The target was a putative toxin from Xanthomonas.

Target sequence: MASEIRVLDAIGEVKNTEKIVTSHGSTIPDFQNVRQVGEIKDTKRVSDTAQLKAQREHANNTGRDHVVVTGENTKVSKTVEQQSKVIRRDDLGPLK

Starting minibinder sequence: GFSPAARRKIARVARFIAANLDRIFRRFDYRLRRLGLTAESNRYQDYSTQAAFEYVLDELGLPEDEDDDVDEAIMNLMYDGMVEWNRRAAAA

A model of the two together, with the target as the first chain:
Amino acid sequence: MASEIRVLDAIGEVKNTEKIVTSHGSTIPDFQNVRQVGEIKDTKRVSDTAQLKAQREHANNTGRDHVVVTGENTKVSKTVEQQSKVIRRDDLGPLK
Amino acid sequence: GFSPAARRKIARVARFIAANLDRIFRRFDYRLRRLGLTAESNRYQDYSTQAAFEYVLDELGLPEDEDDDVDEAIMNLMYDGMVEWNRRAAAA
């Protein structure tokens, strides 16, 4: 939770509360503006789950980039690396 | 495709999740809700599935796989299990 607030502030975004609805289900992306829809992943792994598939579909349908913000050492799904903009930050885990 | 051995490992994990759904996910739900998170939160979903991954592999005596794609498939099983557990909990 604290890392979410820190990263949103650092990238100049406010917390998004709008639910998006897609063929992959509904999700509430961490941030959304006219150019981007995205998620902050302070986790060891990022998988191409329904949550991220939904965001990517929404991004594609609305002319936005899908952005996933991760740690430097996060293991990220090949599909996510290929189909989304992955931004790595040294202030997100895992530390090693 | 996965090798036959990888397929058997993934299937073993899937069967364990199906048989132990509540044992795997209930306590993570409790902890996350105490932090003010709900199952619709992507942070809830991420932490619950990562914790489940570690728990299930430990319970089955399985290491992380050398092939990251195998572990990705296993992570997706955790996500599906979390969704199913929460669906049942909401219906109860």

All structures and binding outcomes here were computed predictions, with no experimental measurement behind them.

## Trial 1: Y47E

Where Y47E was made, the starting design's predicted affinity fell sharply. Neither side chain at this helix 2 position held a steady contact with the target. Nearby, however, binder R43 lost its salt bridge to target E4, and binder Q50 its hydrogen bond to the backbone of target R45. The new charge or the missing ring may have unsettled these neighbours. The edit was dropped.

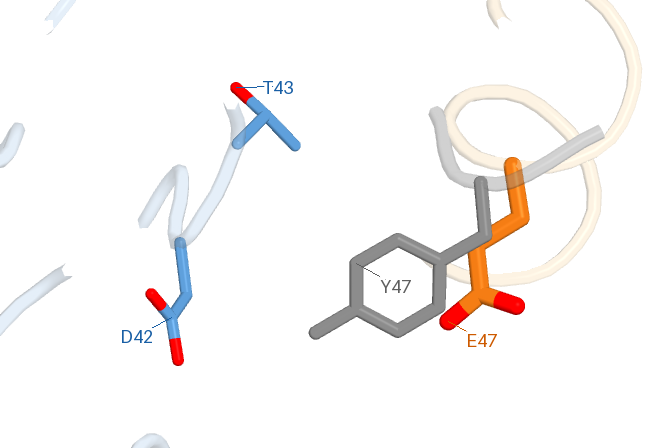
Y47E near target D42 and T43, with the old side chain gray, the new one orange and target residues blue. Here and below, any dashes link polar atoms that lie close in one sampled model; the text goes by what most predictions agree on, which may be fewer bonds.

## Trial 2: E72D

Predicted binding to the target under E72D was improved. On helix 3, the shorter aspartate kept glutamate's hydrogen bond to the backbone of target D48, added one to target S47 and rested against both residues. Binder N76 also gained a hydrogen bond to that backbone. A closer fit to this polar loop may explain the gain. The variant became the running best.

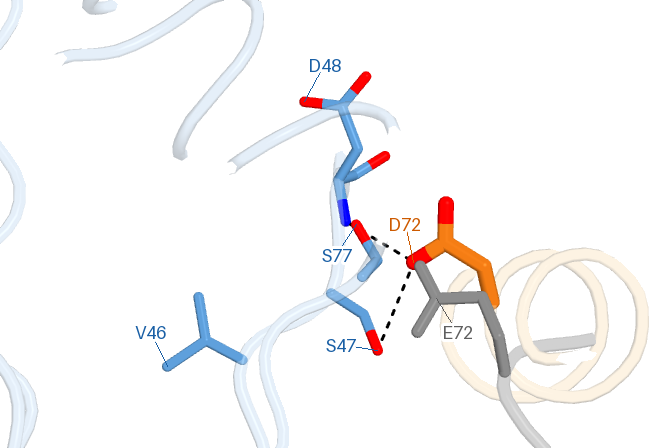
E72D beside target V46, S47, D48 and S77.

## Trial 3: F53W and Y79F

When F53W and Y79F were introduced into the running best, modelled binding improved. Tryptophan on helix 2 lay against target R45, as phenylalanine had. On helix 3, the ring without its hydroxyl kept contact with target T49 and A50 and also reached target Q51. Elsewhere, the salt bridge to target K75 passed from binder E64 to binder D71. This trial could not separate the edits, and both were carried forward.

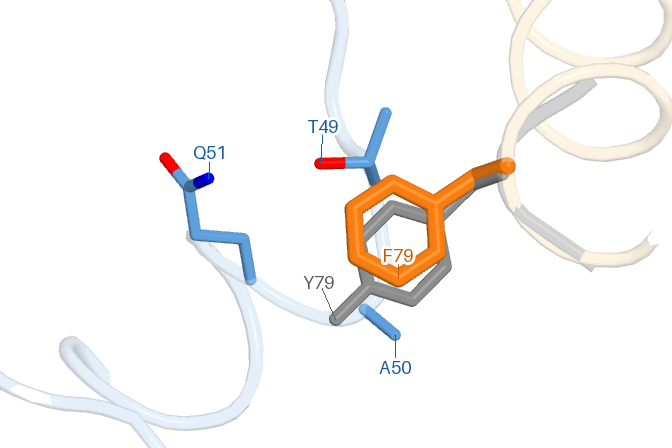
Y79F with target T49, A50 and Q51.

## Trial 4: D58R, D72E and A73V

Following D58R, D72E and A73V, predicted binding was enhanced. In the running best, binder D72 had hydrogen-bonded to target S47 and S77. The restored glutamate bonded to target S77, T79 and the D48 backbone, despite approaching that residue's negative charge. Binder positions 58 on helix 2 and 73 on helix 3 made no steady target contact before or after.

Since aspartate had done better in trial 2, the gain may have depended on the other edits, though the contacts did not show how. All three were kept.

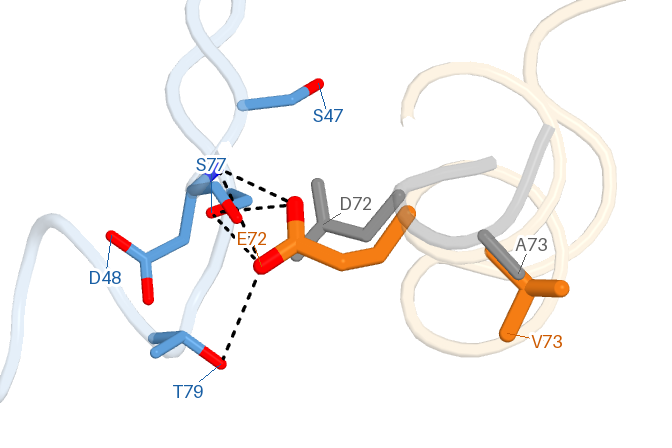
D72E and A73V with target S47, D48, S77 and T79.

## Trial 5: N42M

In the N42M variant, the computed interaction with the target was greatly weakened. The asparagine on helix 2 had hydrogen-bonded to target T27, E39, Q51 and the I28 backbone. Methionine still touched target T27, E39 and Q51 but formed none of those bonds. An amide can both donate and accept hydrogen bonds, which probably suited this polar site better than nonpolar bulk. The edit was discarded.

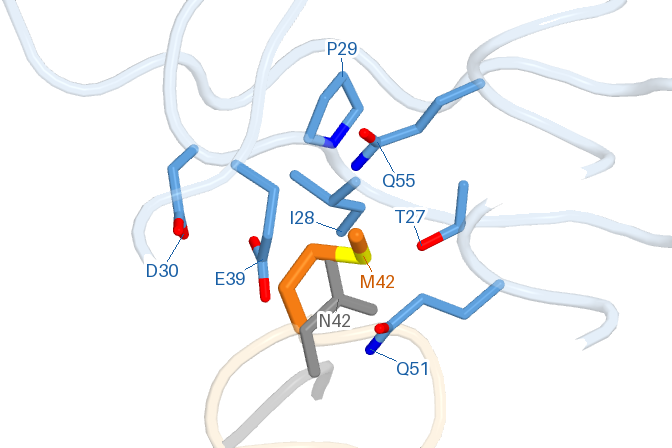
N42M among target T27, I28, E39 and Q51.

## Trial 6: E40D and F79M

Together, E40D and F79M lowered predicted affinity by a wide margin. In a binder loop, shortening E40 reduced its salt bridge with target K19 to a glancing contact. On helix 3, methionine touched only target T49, whereas the flat phenyl ring had also covered target A50 and Q51. Either loss could have mattered, and neither edit was retained.

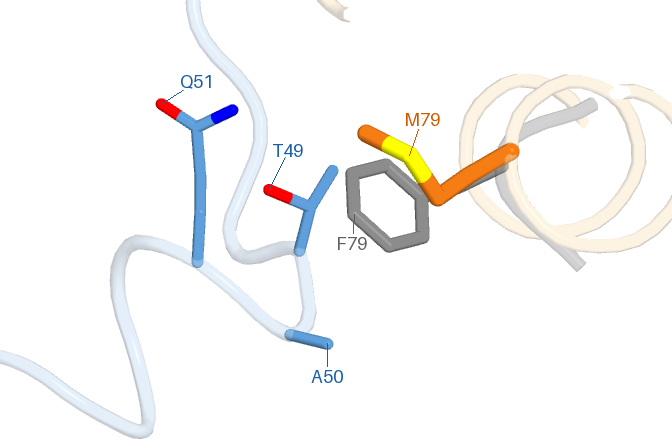
F79M beside target T49, A50 and Q51.

## Trial 7: E72L and F79K

Where E72L and F79K were made, the binder's expected affinity declined. Both sat on helix 3. Leucine lay against target S47 and T49 but could not replace glutamate's hydrogen bonds to target S77, T79 and the D48 backbone. Lysine only grazed target T49, giving up the ring's broad contact. The pair seemed to put nonpolar and charged groups each in the other's preferred setting, and the running best stood.

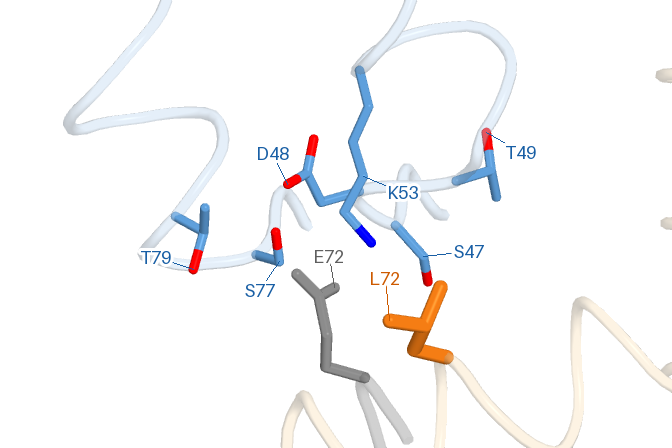
E72L with target S47, D48, T49, S77 and T79.

## Trial 8: N42D and D68Y

Modelled binding under N42D and D68Y was severely impaired. Aspartate on helix 2 traded asparagine's hydrogen bonds for one to target Q55 and brought a negative charge close to target D30 and E39. On helix 3, the tyrosine shifted a backbone hydrogen bond from target K78 to target K75 and lay along target K75, V76 and S77. Charge repulsion was a plausible cause, but the tyrosine's share was unknown. Both edits were dropped.

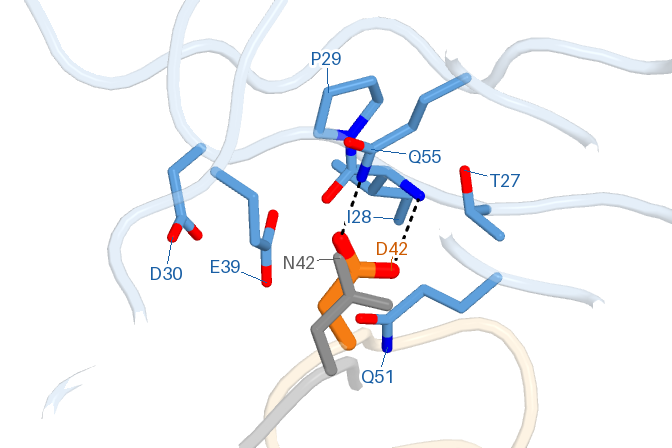
N42D among target D30, E39, Q51 and Q55.

## Trial 9: D65E and N76F

When D65E and N76F were introduced into the running best, predicted binding was weakened. The longer acid in the binder's loop lost the salt bridge to target R45 and only brushed target K75. On helix 3, phenylalanine rested on target D48 and T49, but its ring could not supply asparagine's hydrogen bond to the target D48 backbone. These polar losses may have outweighed the new packing. Neither edit was kept.

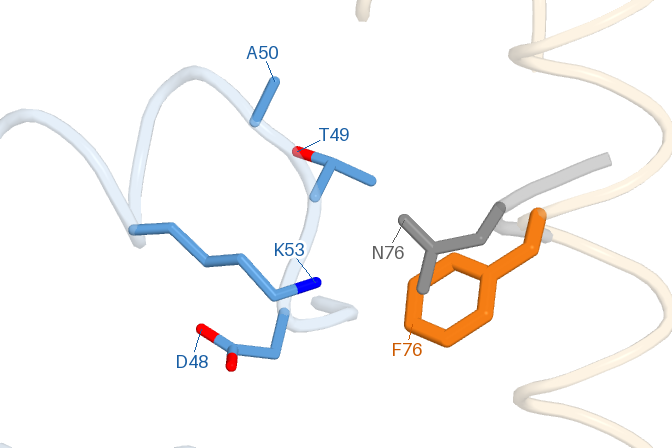
N76F near target D48, T49, A50 and K53.

## Trial 10: D46S

Following D46S, computed binding was greatly reduced. The aspartate on helix 2 had formed a salt bridge with target K41, hydrogen-bonded to target Q51 and touched target T43. Serine reached only the lysine, with a hydrogen bond in place of the charge pair. Binder R43 also exchanged its salt bridge to target E39 for one to target D42. The acid thus appeared valuable despite lying near target E39, and it stayed in the running best.

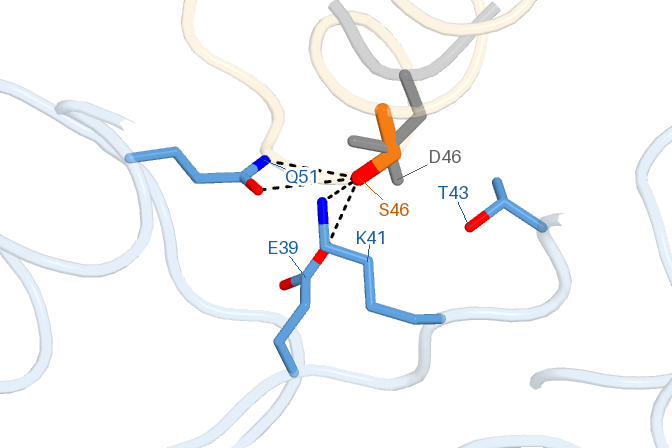
D46S with target E39, K41, T43 and Q51.

## Trial 11: N42Y

In the N42Y variant, the predicted interaction was much weaker. The complex could not be modelled reliably, so the tyrosine's contacts were unknown. Its ring may have been too large for the site where the helix 2 asparagine had bonded to target T27, I28, E39 and Q51. The edit was set aside.

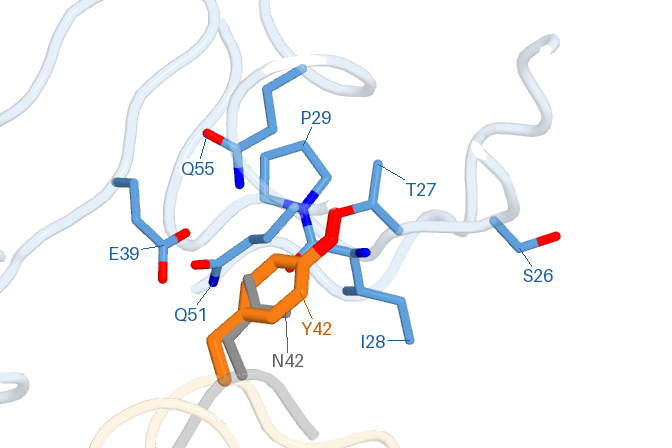
N42Y near target T27, I28, E39 and Q51.

## Trial 12: W53F and N86V

The combination of W53F and N86V kept predicted affinity about the same. Phenylalanine on helix 2 leaned on target R45 as tryptophan had, while binder position 86 on helix 3 had no lasting target contact with either side chain. Binder E72 gained a hydrogen bond to target S47, and a few contacts elsewhere lapsed. With no clear benefit, the pair was not adopted.

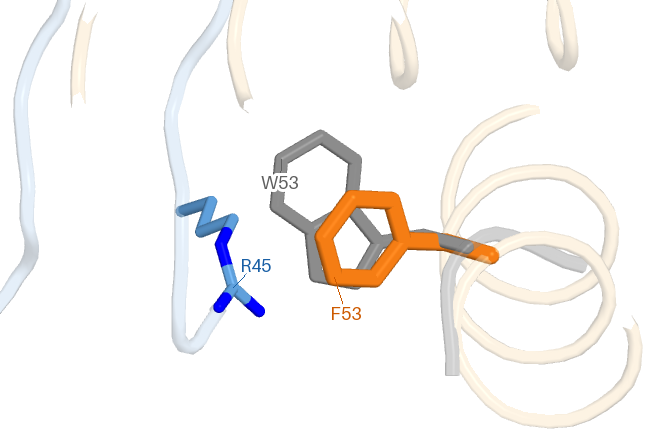
W53F beside target R45.

## Trial 13: W53F

Where W53F was made alone, modelled affinity was essentially preserved. Either aromatic ring seemed an adequate partner for target R45, although binder Q50 and D68 lost their hydrogen bonds to the target backbone, as they also had in trial 12. This suggested that N86V had mattered little, and hinted that Y79F had contributed more in trial 3, albeit in a different background. The running best retained tryptophan.

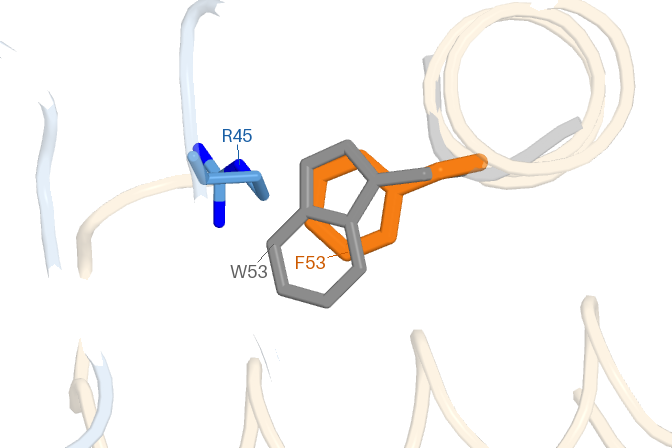
The single edit W53F with target R45.

## Trial 14: N42Y, Q50Y and W53E

Predicted binding under N42Y, Q50Y and W53E was heavily impaired. These helix 2 edits removed the asparagine's hydrogen-bonding amide, the glutamine that bonded to the backbone of target R45, and the ring that lay against that arginine. No trustworthy arrangement of the complex emerged. N42Y alone had already been very costly, so the other edits could not be judged. None was carried forward.

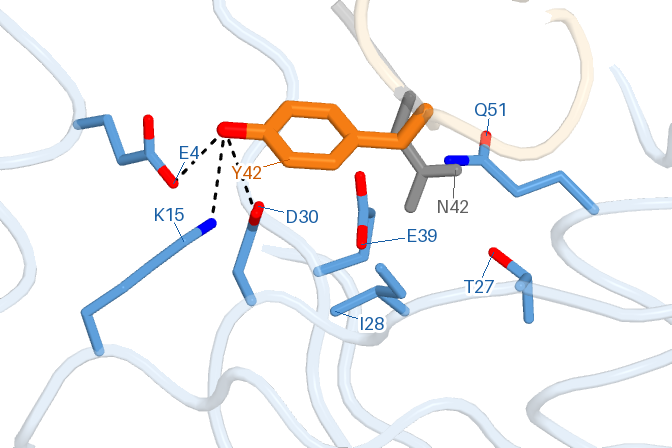
N42Y with target T27, I28, D30, E39 and Q51.

## Trial 15: N42F, R43Y and F79Q

When N42F, R43Y and F79Q were introduced into the running best, expected binding was greatly weakened. On helix 2, binder R43 had formed salt bridges with target E4, D30 and E39 and a hydrogen bond to the target I40 backbone. Its positive charge was removed along with the neighbouring amide and the phenyl ring on helix 3. The binder's placement was too uncertain to read new contacts, and no single edit could be blamed. All were discarded.

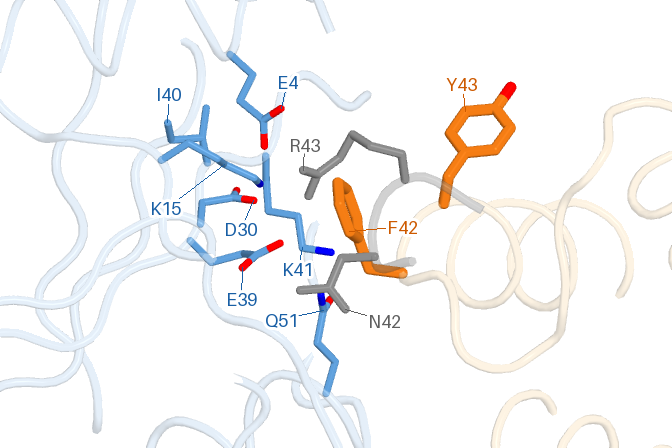
N42F and R43Y among target E4, D30, E39, I40 and Q51.

## Trial 16: E72S

Following E72S, predicted binding was sharply reduced. Serine on helix 3 only skimmed target S47, D48 and S77, and glutamate's hydrogen bonds were gone. Binder D46 also lost its bond to target Q51. Since both aspartate and glutamate had served here, a small hydroxyl side chain probably lacked the reach and bonding capacity of a carboxylate. The edit was dropped.

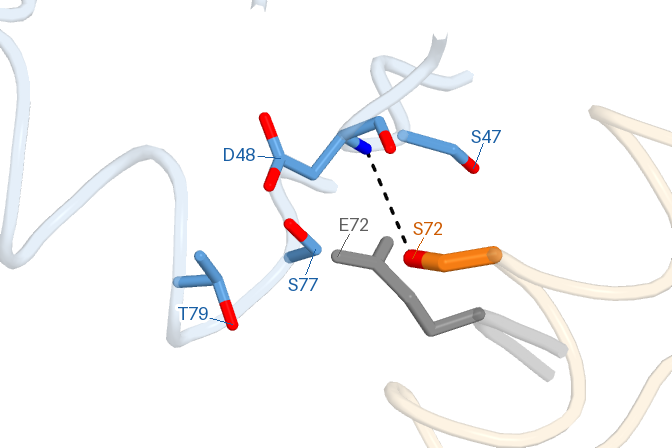
E72S near target S47, D48, S77 and T79.

## The overall best design

The best design came from trial 4 and was predicted to bind far better than the start, with a confidently modelled interface. It carried F53W, D58R, A73V and Y79F, with binder position 72 back at glutamate.

Final sequence: GFSPAARRKIARVARFIAANLDRIFRRFDYRLRRLGLTAESNRYQDYSTQAAWEYVLRELGLPEDEDDDVDEVIMNLMFDGMVEWNRRAAAA

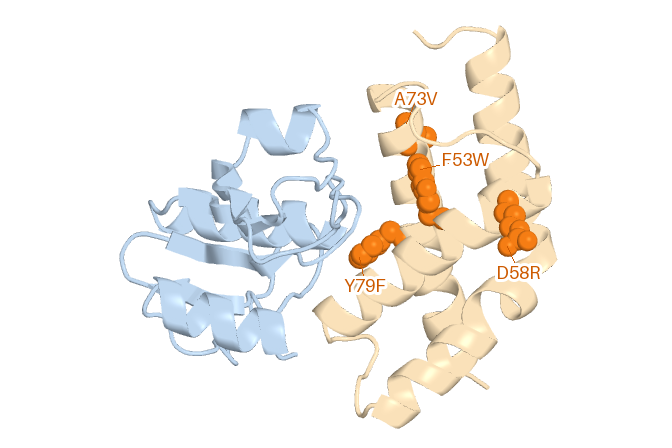
The whole final complex, with the target pale blue, the binder pale orange and side chains that differ from the start as orange spheres.

On binder helix 2, the predictions favored a compact neutral amide at N42 for the polar site around target T27, E39 and Q51, and an acid at D46 to pair with target K41. Binder R43 offered a positive charge to target E4, D30 and E39, though it was never edited alone. Either tryptophan or phenylalanine at binder position 53 suited target R45.

On binder helix 3, they favored an acid at position 72, able to hydrogen-bond around target D48 and S77, and phenylalanine at position 79 against target T49, A50 and Q51. Support for that ring came only from combined edits, as did support for binder N76 at the target D48 backbone and for binder loop acids E40 and D65 at target K19 and R45.

The predictions argued against methionine or tyrosine at binder position 42, and probably an acid there too. They also argued against serine at binder positions 46 and 72, and against glutamate in place of binder Y47, even though that tyrosine made no steady contact with the target.